# Editing an antibody against an ABM domain protein

Our target was an ABM domain-containing protein from the SAR202 cluster.

Target sequence (residues written without a prefix): MAHVLVKFSVESYAKWRPMFNANESFRAQAGCQSAQVFRDGNNPFEILVLFEWDELENARKFSTSPELKAAMEESGVKGEAQFNFLHEV

Starting antibody Fv (heavy chain H: and light chain L:, each numbered sequentially): VH: EVKLEESGGGLVQPGGSMKLSCAASGFTFSSPFSNWVRQSPEKGLEWVAEIVVLRFGTAIYYAESVKERFTILRDDSKSSVYLQMNSLRAEDTGIYYCSRISFDKSRGVLRGMDVWGAGTTVTVSS VL: DIQMTQSPTSLSASVGETVTITCRTSENVEDLLTWYQQKQGKSPQVLVYNADNLADGVPSRFSGSGSGTQYSLKINSLQPEDFGTYYCQHGLSGPRTFGGGTKLEIK

A model of the two together, with the target as the first chain:
């Protein structure tokens, strides 16, 4: 299991969250195994997601895909997401 | 202006099946969130099912009381949402509404279920 | 599922009074809380969304407040057309459960 921590801003959590949930199958087809969602305690428009992926290479490919960029724009993600590809220690 | 119209209700015996339809009219069938909500005197408003259709993903949710008996479907070519109801029970009796959630562009938020049909009545009785 | 506890279940009040309806949630719903009004024989209508945003065309005597697990709908200077049933609903994606409702009757 590989882990990816992603941070981004959204225009509306109420818009973003249902769309994020609806895209679960889209992520799963690419190799995503699970997602844990956090909302920043001081800024409610900042979201962090801790993902489990089958392999970091699949996560890297997905992170740069035009399909992901389009899905993030559709759900109201603002600006660029910050990706952290992680090894468990 | 989006309008929703439910159809397909009526009388059905326990254990029977029924398919409800929700037709959208207006210029955009663009909301990704389609819902069925039912109402009875005993329970008031009860959320039943949601289908969320996005460019790259579809999610479907059911109330626990209807899971595995009901199926929500969306057919964009017909501007319609359906609810297939199987193994119907007396407690499924009620008025069934379809609804949509629109986007408040000025505030950047969703408006809750702000578009509703007039409802169609389902009666499950022997 | 997130449990939605609405109180009171019913309420009688006179024209001109101020009333408050509360909605308690079993989990933090992140201000994703909608209030509906339903008049006899009609479909529900949104009054307040996202906890405190007044829907278009809703009189300013209605207001929503709260955060976390506790939310309120306040109606100032109650009018005859305000009688009906009021529901809360959380907006975290499915299930989108409703409160049990509050029937508001005019004395």
């Amino acid at each position: 299991m590989a882990h990816v921590l992603v941070k981004f801003s959204v225009e509306s959590y109420a818009k973003w969250r249902p769309m994020f949930n609806a895209n679960e199958s889209f992520r799963a087809q690419a190799g995503c195994q699970s997602a844990q969602v956090f909302r920043d305690g001081n800024n409610p428009f900042e979201i962090l997601v801790l993902f489990e992926w089958d392999e970091l290479e699949n996560a890297r490919k997905f992170s740069t895909s035009p399909e992901l960029k389009a899905a993030m724009e559709e759900s109201g993600v603002k600006g660029e997401a910050q990706f952290n590809f992680l090894h468990e220690v | 202006e989006v309008k929703l119209e439910e159809s397909g209700g009526g009388l059905v015996q326990p254990g029977g099946s029924m398919k409800l339809s929700c037709a959208a009219s207006g210029f955009t069938f663009s909301s990704p969130f389609s819902n069925w909500v039912r109402q009875s005197p005993e329970k008031g408003l009860e959320w039943v099912a949601e289908i969320v259709v996005l460019r790259f993903g579809t999610a479907i949710y059911y109330a626990e009381s209807v899971k595995e008996r009901f199926t929500i479907l969306r057919d964009d070519s017909k501007s319609s949402v359906y609810l297939q109801m199987n193994s119907l029970r007396a407690e499924d009796t009620g008025i069934y509404y379809c609804s949509r959630i629109s986007f408040d562009k000025s505030r950047g938020v969703l408006r809750g279920m702000d578009v509703w049909g007039a409802g169609t009545t389902v009666t499950v009785s022997s | 599922d997130i449990q939605m506890t609405q109180s009171p279940t019913s309420l009688s009040a006179s024209v001109g009074e101020t009333v408050t309806i509360t909605c308690r949630t079993s989990e933090n719903v992140e201000d994703l809380l909608t209030w509906y009004q339903q008049k006899q024989g009609k479909s529900p209508q949104v009054l307040v969304y996202n906890a405190d945003n007044l829907a278009d065309g809703v009189p300013s005597r209605f207001s929503g407040s709260g955060s976390g697990t506790q939310y309120s709908l306040k109606i100032n200077s109650l009018q005859p057309e305000d009688f009906g049933t009021y529901y809360c609903q959380h907006g975290l994606s499915g299930p989108r459960t409703f409160g049990g409702g509050t029937k508001l009757e005019i004395k």

All structures and binding effects here are model predictions, and experiments might show something different.

## Step 1: H:A59 and H:G108

We began with A to Y at position H:59 and G to R at position H:108, a pair predicted to be very harmful. In the parent sequence, H:A59 in CDR-H2 rested against the target's A22, and the backbone of H:G108 in CDR-H3 hydrogen-bonded to S12. Afterward, the antibody could not be placed reliably. Crowding by a larger side chain was plausible, but we could not say at which site. Neither edit was kept.

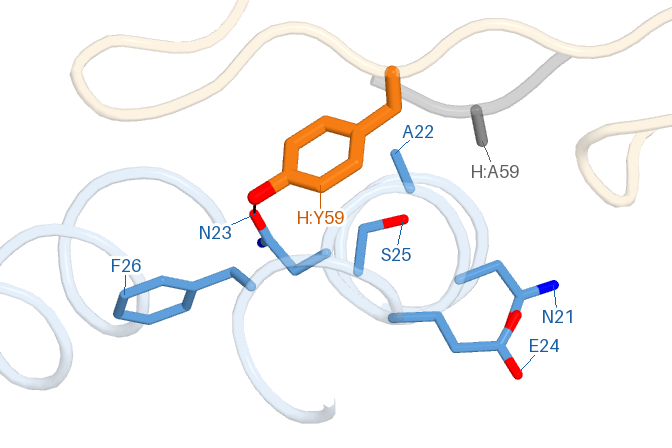
A to Y at position H:59 near N21 through F26, with the old side chain gray, the new one orange and target residues blue. Each close-up shows one of several predicted models, with close polar atoms joined by dashes; the text counts only contacts that most of the models share.

## Step 2: H:G57

G to N at position H:57, in CDR-H2, was predicted to be very helpful. Glycine had only grazed A22, N23 and S25. Asparagine hydrogen-bonded to S25 and the backbone of A22, and lay against F26. Its small amide probably suited the polar groups along this helix. Elsewhere, L:L32 reached R17, while H:L54 lost M19 and H:F56 lost F26. This became the parent sequence.

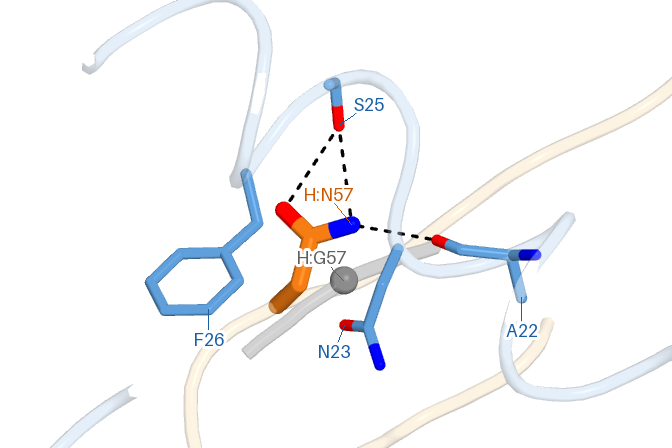
G to N at position H:57, with A22, N23, S25 and F26.

## Step 3: H:L54 and L:G91

Next came L to Q at position H:54 with G to P at position L:91, and the combination was predicted to be highly harmful. H:L54 had leaned on A22 and E74, while L:G91 in CDR-L3 hardly reached P18. No dependable complex emerged. Glutamine may have spoiled a nonpolar contact, or proline may have distorted its loop. The parent sequence stood.

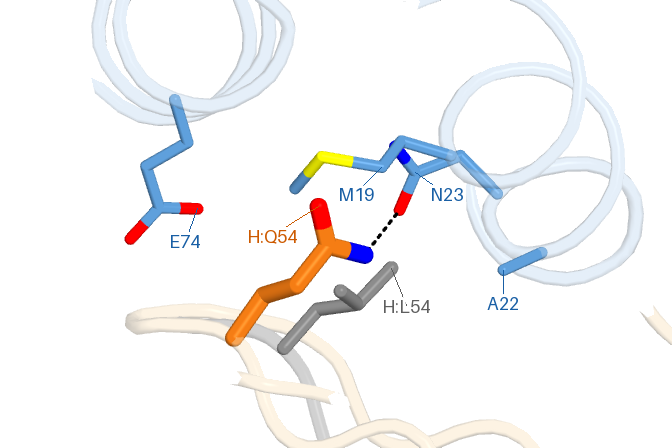
L to Q at position H:54, with M19, A22, N23 and E74.

## Step 4: L:G91

On its own, G to D at position L:91 was predicted to be harmful. Both residues merely skimmed P18, and the backbone of H:G108 regained its hydrogen bond to S12. The contacts did not explain the decline, and the edit was dropped.

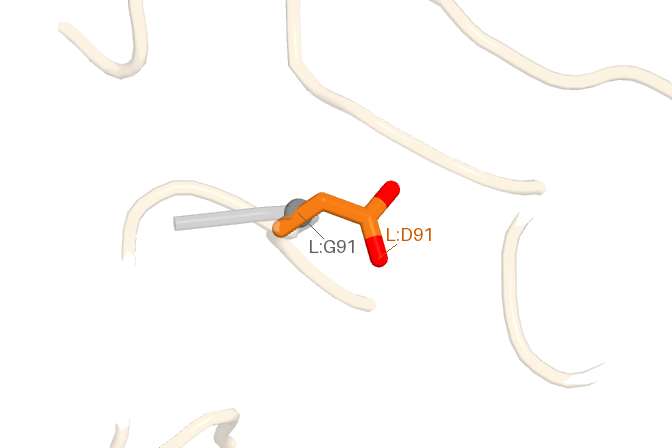
G to D at position L:91, with no target residue close enough to be drawn.

## Step 5: H:L54 and H:N57

Combining L to M at position H:54 with N to L at position H:57 was predicted to be severely harmful. The parent sequence had H:L54 against A22 and E74, and H:N57 bonded to A22 and S25. The variant had no trustworthy binding arrangement. A leucine side chain cannot form hydrogen bonds, which made H:57 a natural suspect, though methionine may have contributed. Both edits were discarded.

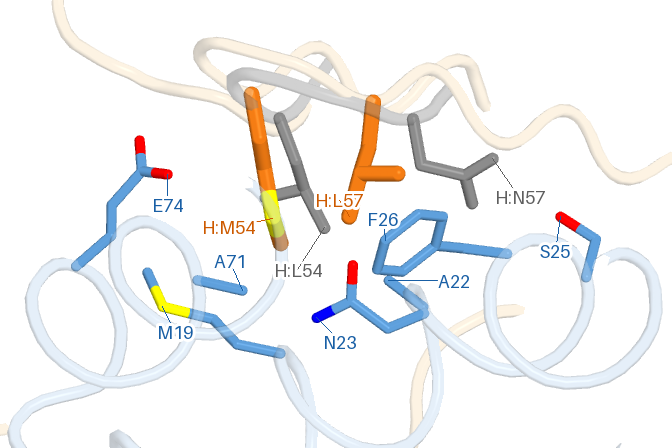
L to M at position H:54 and N to L at position H:57, with M19, A22, N23, S25, F26, A71 and E74.

## Step 6: H:F33 and L:N50

F to A at position H:33, together with N to M at position L:50, was predicted to be very harmful. The CDR-H1 phenylalanine had covered P18 and M19, whereas alanine held no lasting contact. In CDR-L2, methionine settled against A14, which asparagine had only brushed. H:L54, H:F56 and H:F103 also gained contacts. Uncovering the nonpolar patch may have outweighed all of that, although the edits were not separated. We kept the parent sequence.

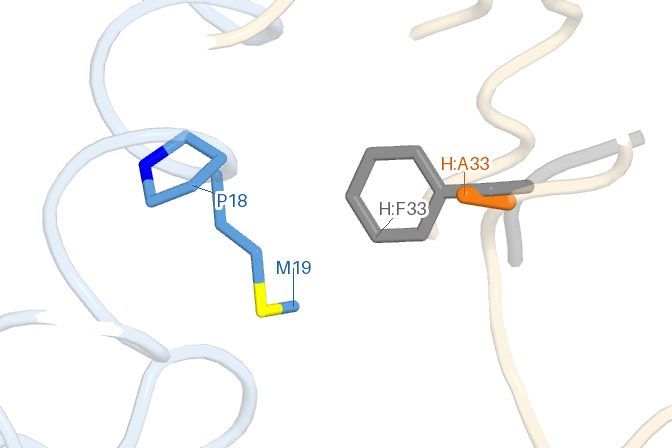
F to A at position H:33, with P18 and M19.

## Step 7: H:L110 and L:G91

The pairing of L to F at position H:110 and G to D at position L:91 was predicted to be helpful. In CDR-H3, leucine had touched K15, and the larger ring reached M19 as well. L:D91, like glycine, stayed at the fringe of P18. Since that edit alone had been unfavorable, phenylalanine was the likelier source of the gain, perhaps by covering more nonpolar surface. Both edits entered the parent sequence.

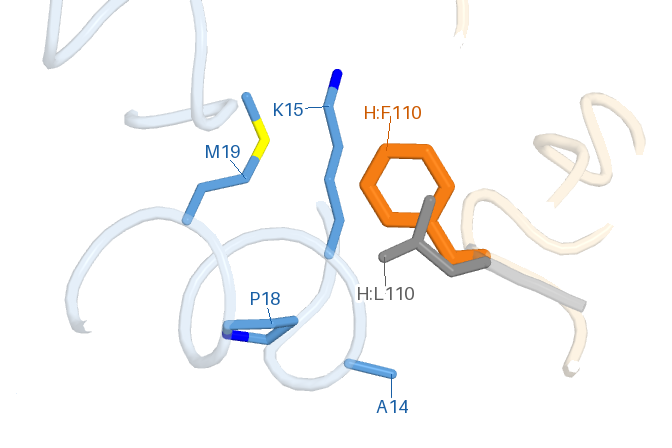
L to F at position H:110, with A14, K15, P18 and M19.

## Step 8: H:N57 and H:F110

N to P at position H:57 and F to L at position H:110 were together predicted to be strongly harmful. H:N57 had engaged A22, S25 and F26, and H:F110 had spanned K15 and M19. The new complex was too uncertain to read. Proline removes the amide side chain and constrains the backbone, but the same variant also undid the preceding edit at H:110, so the cause remained open. Neither edit went forward.

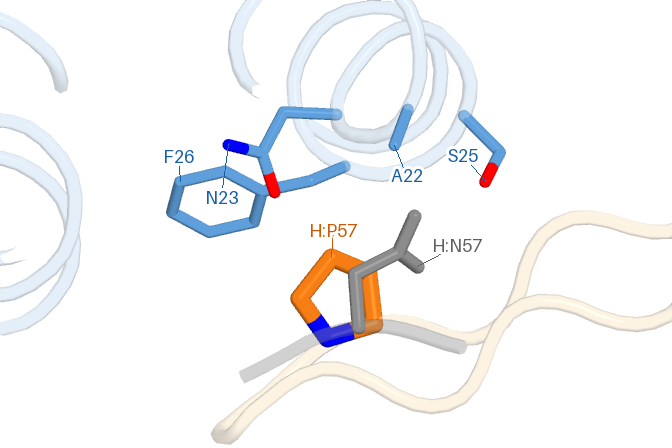
N to P at position H:57, with A22, N23, S25 and F26.

## Step 9: H:F56 and L:D91

We then had F to Y at position H:56 and D to T at position L:91, predicted to be harmful as a pair. Tyrosine met E67 and A70 just as phenylalanine had, and threonine remained as marginal to P18 as aspartate. H:Y61 gained a hydrogen bond to the backbone of N21, and L:L32 reached P18. These contacts offered no clear reason for the result. The parent sequence was unchanged.

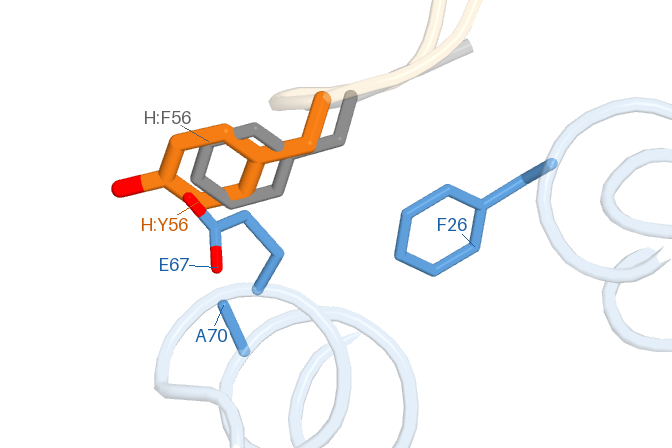
F to Y at position H:56, with F26, E67 and A70.

## Step 10: H:P32 and L:E30

For P to Y at position H:32 with E to A at position L:30, the predicted effect was harmful. In CDR-H1, proline had scarcely met M19, while tyrosine contacted M19 and E74, and H:L54 lost its hold on E74. In CDR-L1, glutamate had formed a hydrogen bond to Y13 and a salt bridge with R17. Alanine simply rested against Y13. Losing those polar interactions could have mattered, as could the rearrangement around E74. Neither edit was retained.

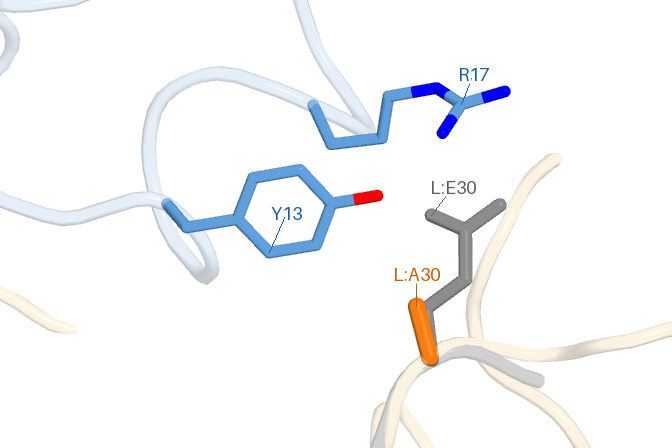
E to A at position L:30, with Y13 and R17.

## Step 11: L:E30 and L:R96

E to T at position L:30, alongside R to Q at position L:96, was predicted to be harmful. Threonine preserved both the packing and the hydrogen bond with Y13, but had no charge to pair with R17. In CDR-L3, arginine's faint contact with P18 faded with glutamine, while H:Y61 bonded to the backbone of N21. The missing salt bridge was a plausible cause, though L:96 could also have played a part. We stayed with the parent sequence.

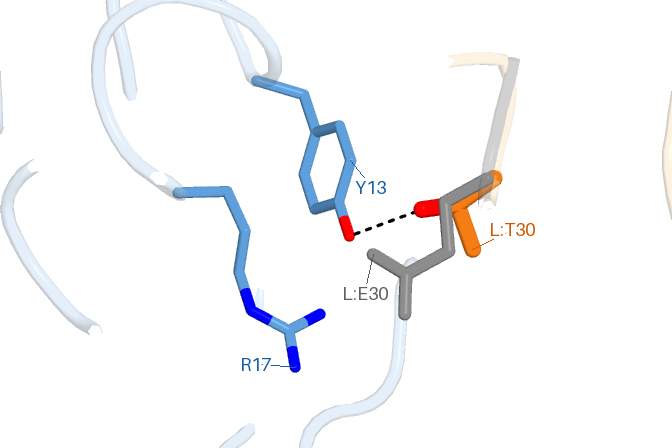
E to T at position L:30, with Y13 and R17.

## Step 12: H:F103 and H:F110

Two CDR-H3 edits, F to D at position H:103 and F to N at position H:110, were predicted to be helpful. Both rings had lain against K15, with H:F110 also touching M19. Aspartate made no persistent contact, but asparagine sat against A14 and hydrogen-bonded to its backbone. H:V109 took up the contact with K15, and L:S93 bonded to N21.

The loop appeared to have exchanged aromatic bulk for a better polar fit, although neither edit could be credited separately. This variant became the parent sequence.

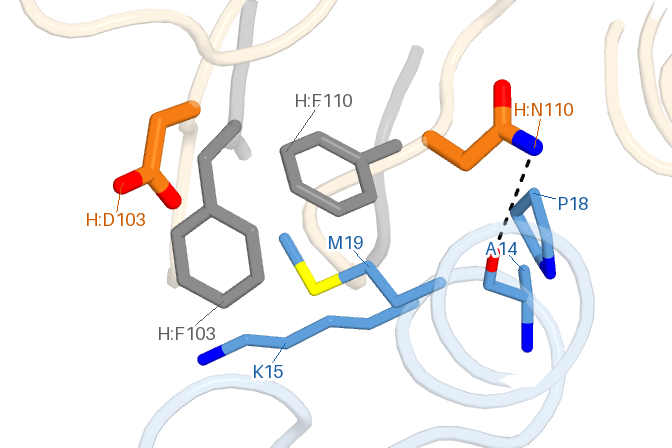
F to N at position H:110 and F to D at position H:103, with A14, K15, P18 and M19.

## Step 13: H:D103 and H:N110

D to Y at position H:103 plus N to L at position H:110 was predicted to be very harmful. Tyrosine, unlike aspartate, touched K15 and hydrogen-bonded to E11. Leucine also met K15, but gave up asparagine's interactions with A14. H:G108 bonded to S12, while H:L54 lost M19, H:V109 lost K15 and L:L92 lost R17. The new contacts apparently could not replace the arrangement they disturbed, and both edits were set aside.

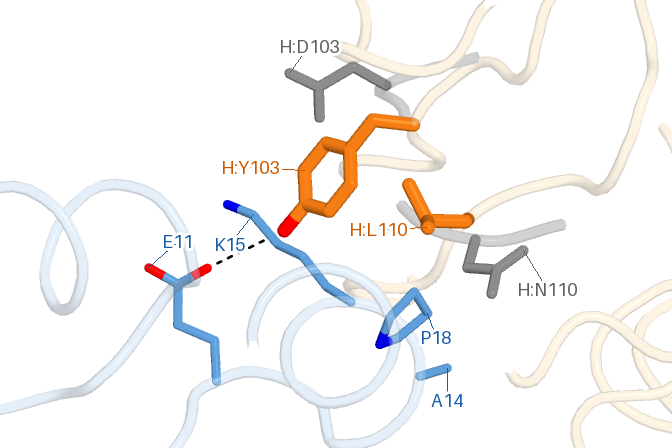
N to L at position H:110 and D to Y at position H:103, with E11, A14, K15 and P18.

## Step 14: L:E30

A single edit, E to F at position L:30, was predicted to be harmful. The ring lay against Y13 and R17 but supplied neither glutamate's hydrogen bond nor its salt bridge. Farther away, H:L54 lost M19, and the hydrogen bonds from H:N110 and L:S93 disappeared. Together with the alanine and threonine variants, this suggested that the site favored a negative charge opposite R17. Glutamate stayed.

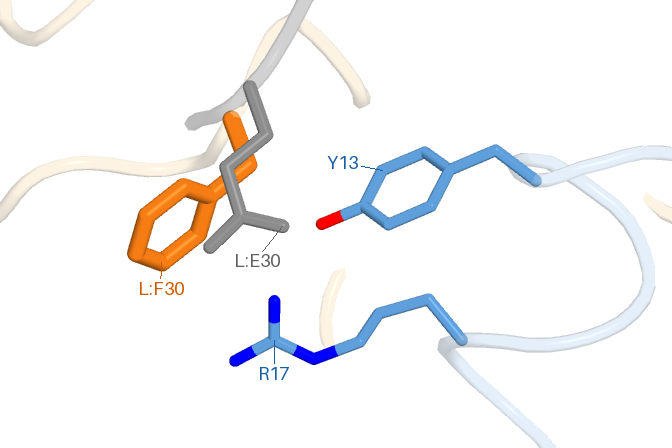
E to F at position L:30, with Y13 and R17.

## Step 15: H:R55

R to L at position H:55, in CDR-H2, was predicted to be harmless, leaving the design about level with the parent sequence. Leucine retained arginine's contact with E74 and added A70, while H:V109 lost K15 and H:N110 lost its packing against A14. The hydrogen bond to E74 survived because it came from the antibody's backbone, which may explain why the charge was dispensable. With no clear gain, the edit was not adopted.

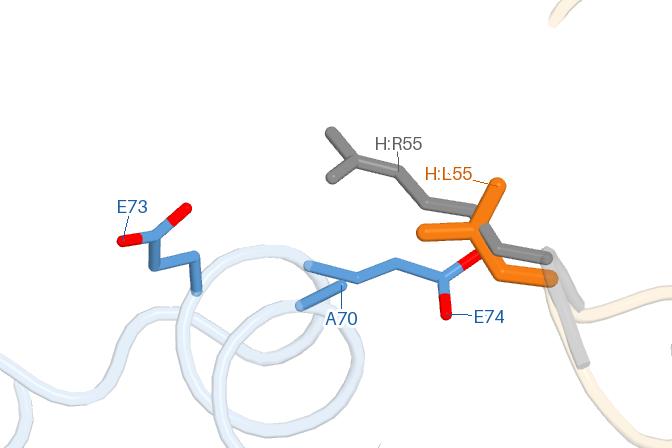
R to L at position H:55, with A70, E73 and E74.

## Step 16: H:G108

G to I at position H:108 was predicted to be harmless, with little change either way. Glycine had no stable contact in this parent sequence. Isoleucine touched E11 and S12, and its backbone bonded to S12, while H:L54 lost M19. There seemed to be room for a side chain here, but little reward for it. The parent sequence remained.

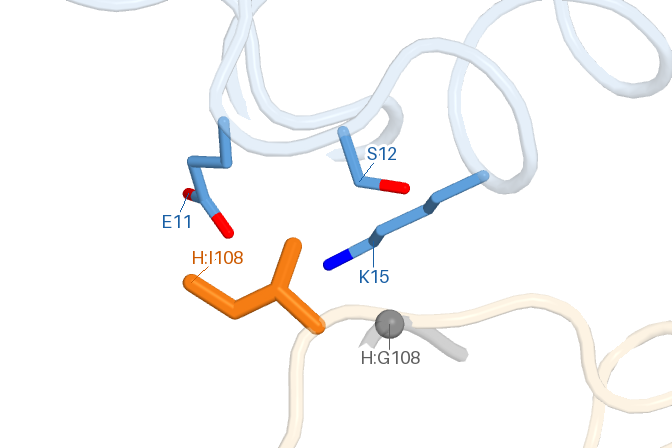
G to I at position H:108, with E11, S12 and K15.

## What this target wanted from a binder

The best design came from step 12 and was predicted to be far better than the start, with a confidently modelled interface. It carried G to N at position H:57, F to D at position H:103, L to N at position H:110 and G to D at position L:91.

Final sequence: VH: EVKLEESGGGLVQPGGSMKLSCAASGFTFSSPFSNWVRQSPEKGLEWVAEIVVLRFNTAIYYAESVKERFTILRDDSKSSVYLQMNSLRAEDTGIYYCSRISDDKSRGVNRGMDVWGAGTTVTVSS VL: DIQMTQSPTSLSASVGETVTITCRTSENVEDLLTWYQQKQGKSPQVLVYNADNLADGVPSRFSGSGSGTQYSLKINSLQPEDFGTYYCQHDLSGPRTFGGGTKLEIK

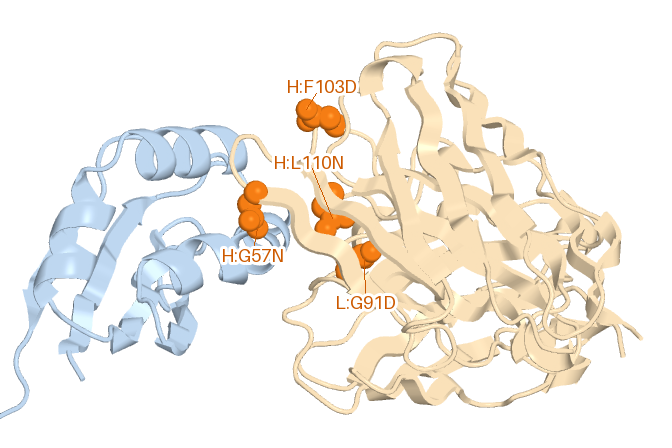
The final complex, with the target pale blue, the antibody pale orange and side chains that differ from the start as orange spheres.

The predictions favored well-placed polar groups along a mostly helical surface. The clearest cases, each supported by a single edit, were asparagine at H:57, bonding to A22 and S25, and glutamate at L:30, engaging Y13 and R17. In CDR-H3, they favored H:N110 against A14 in combination with H:D103. L:D91 was carried along without evidence of a benefit of its own.

Nonpolar side chains supplied much of the remaining modelled interface: H:F33 over P18 and M19, H:V52, H:L54 and H:A59 around A22, H:F56 against E67 and A70, H:V109 against K15, and L:L32 and L:L92 by R17. L:S93 added a hydrogen bond to N21. H:55 tolerated leucine, and H:108 tolerated isoleucine.

The predictions argued against removing the charge at L:30. More tentatively, since these edits came in pairs, they also discouraged replacing H:N57 or H:L54, shrinking H:F33, enlarging H:A59, or restoring bulky residues at both H:103 and H:110. Additional contacts alone were an unreliable guide to predicted binding.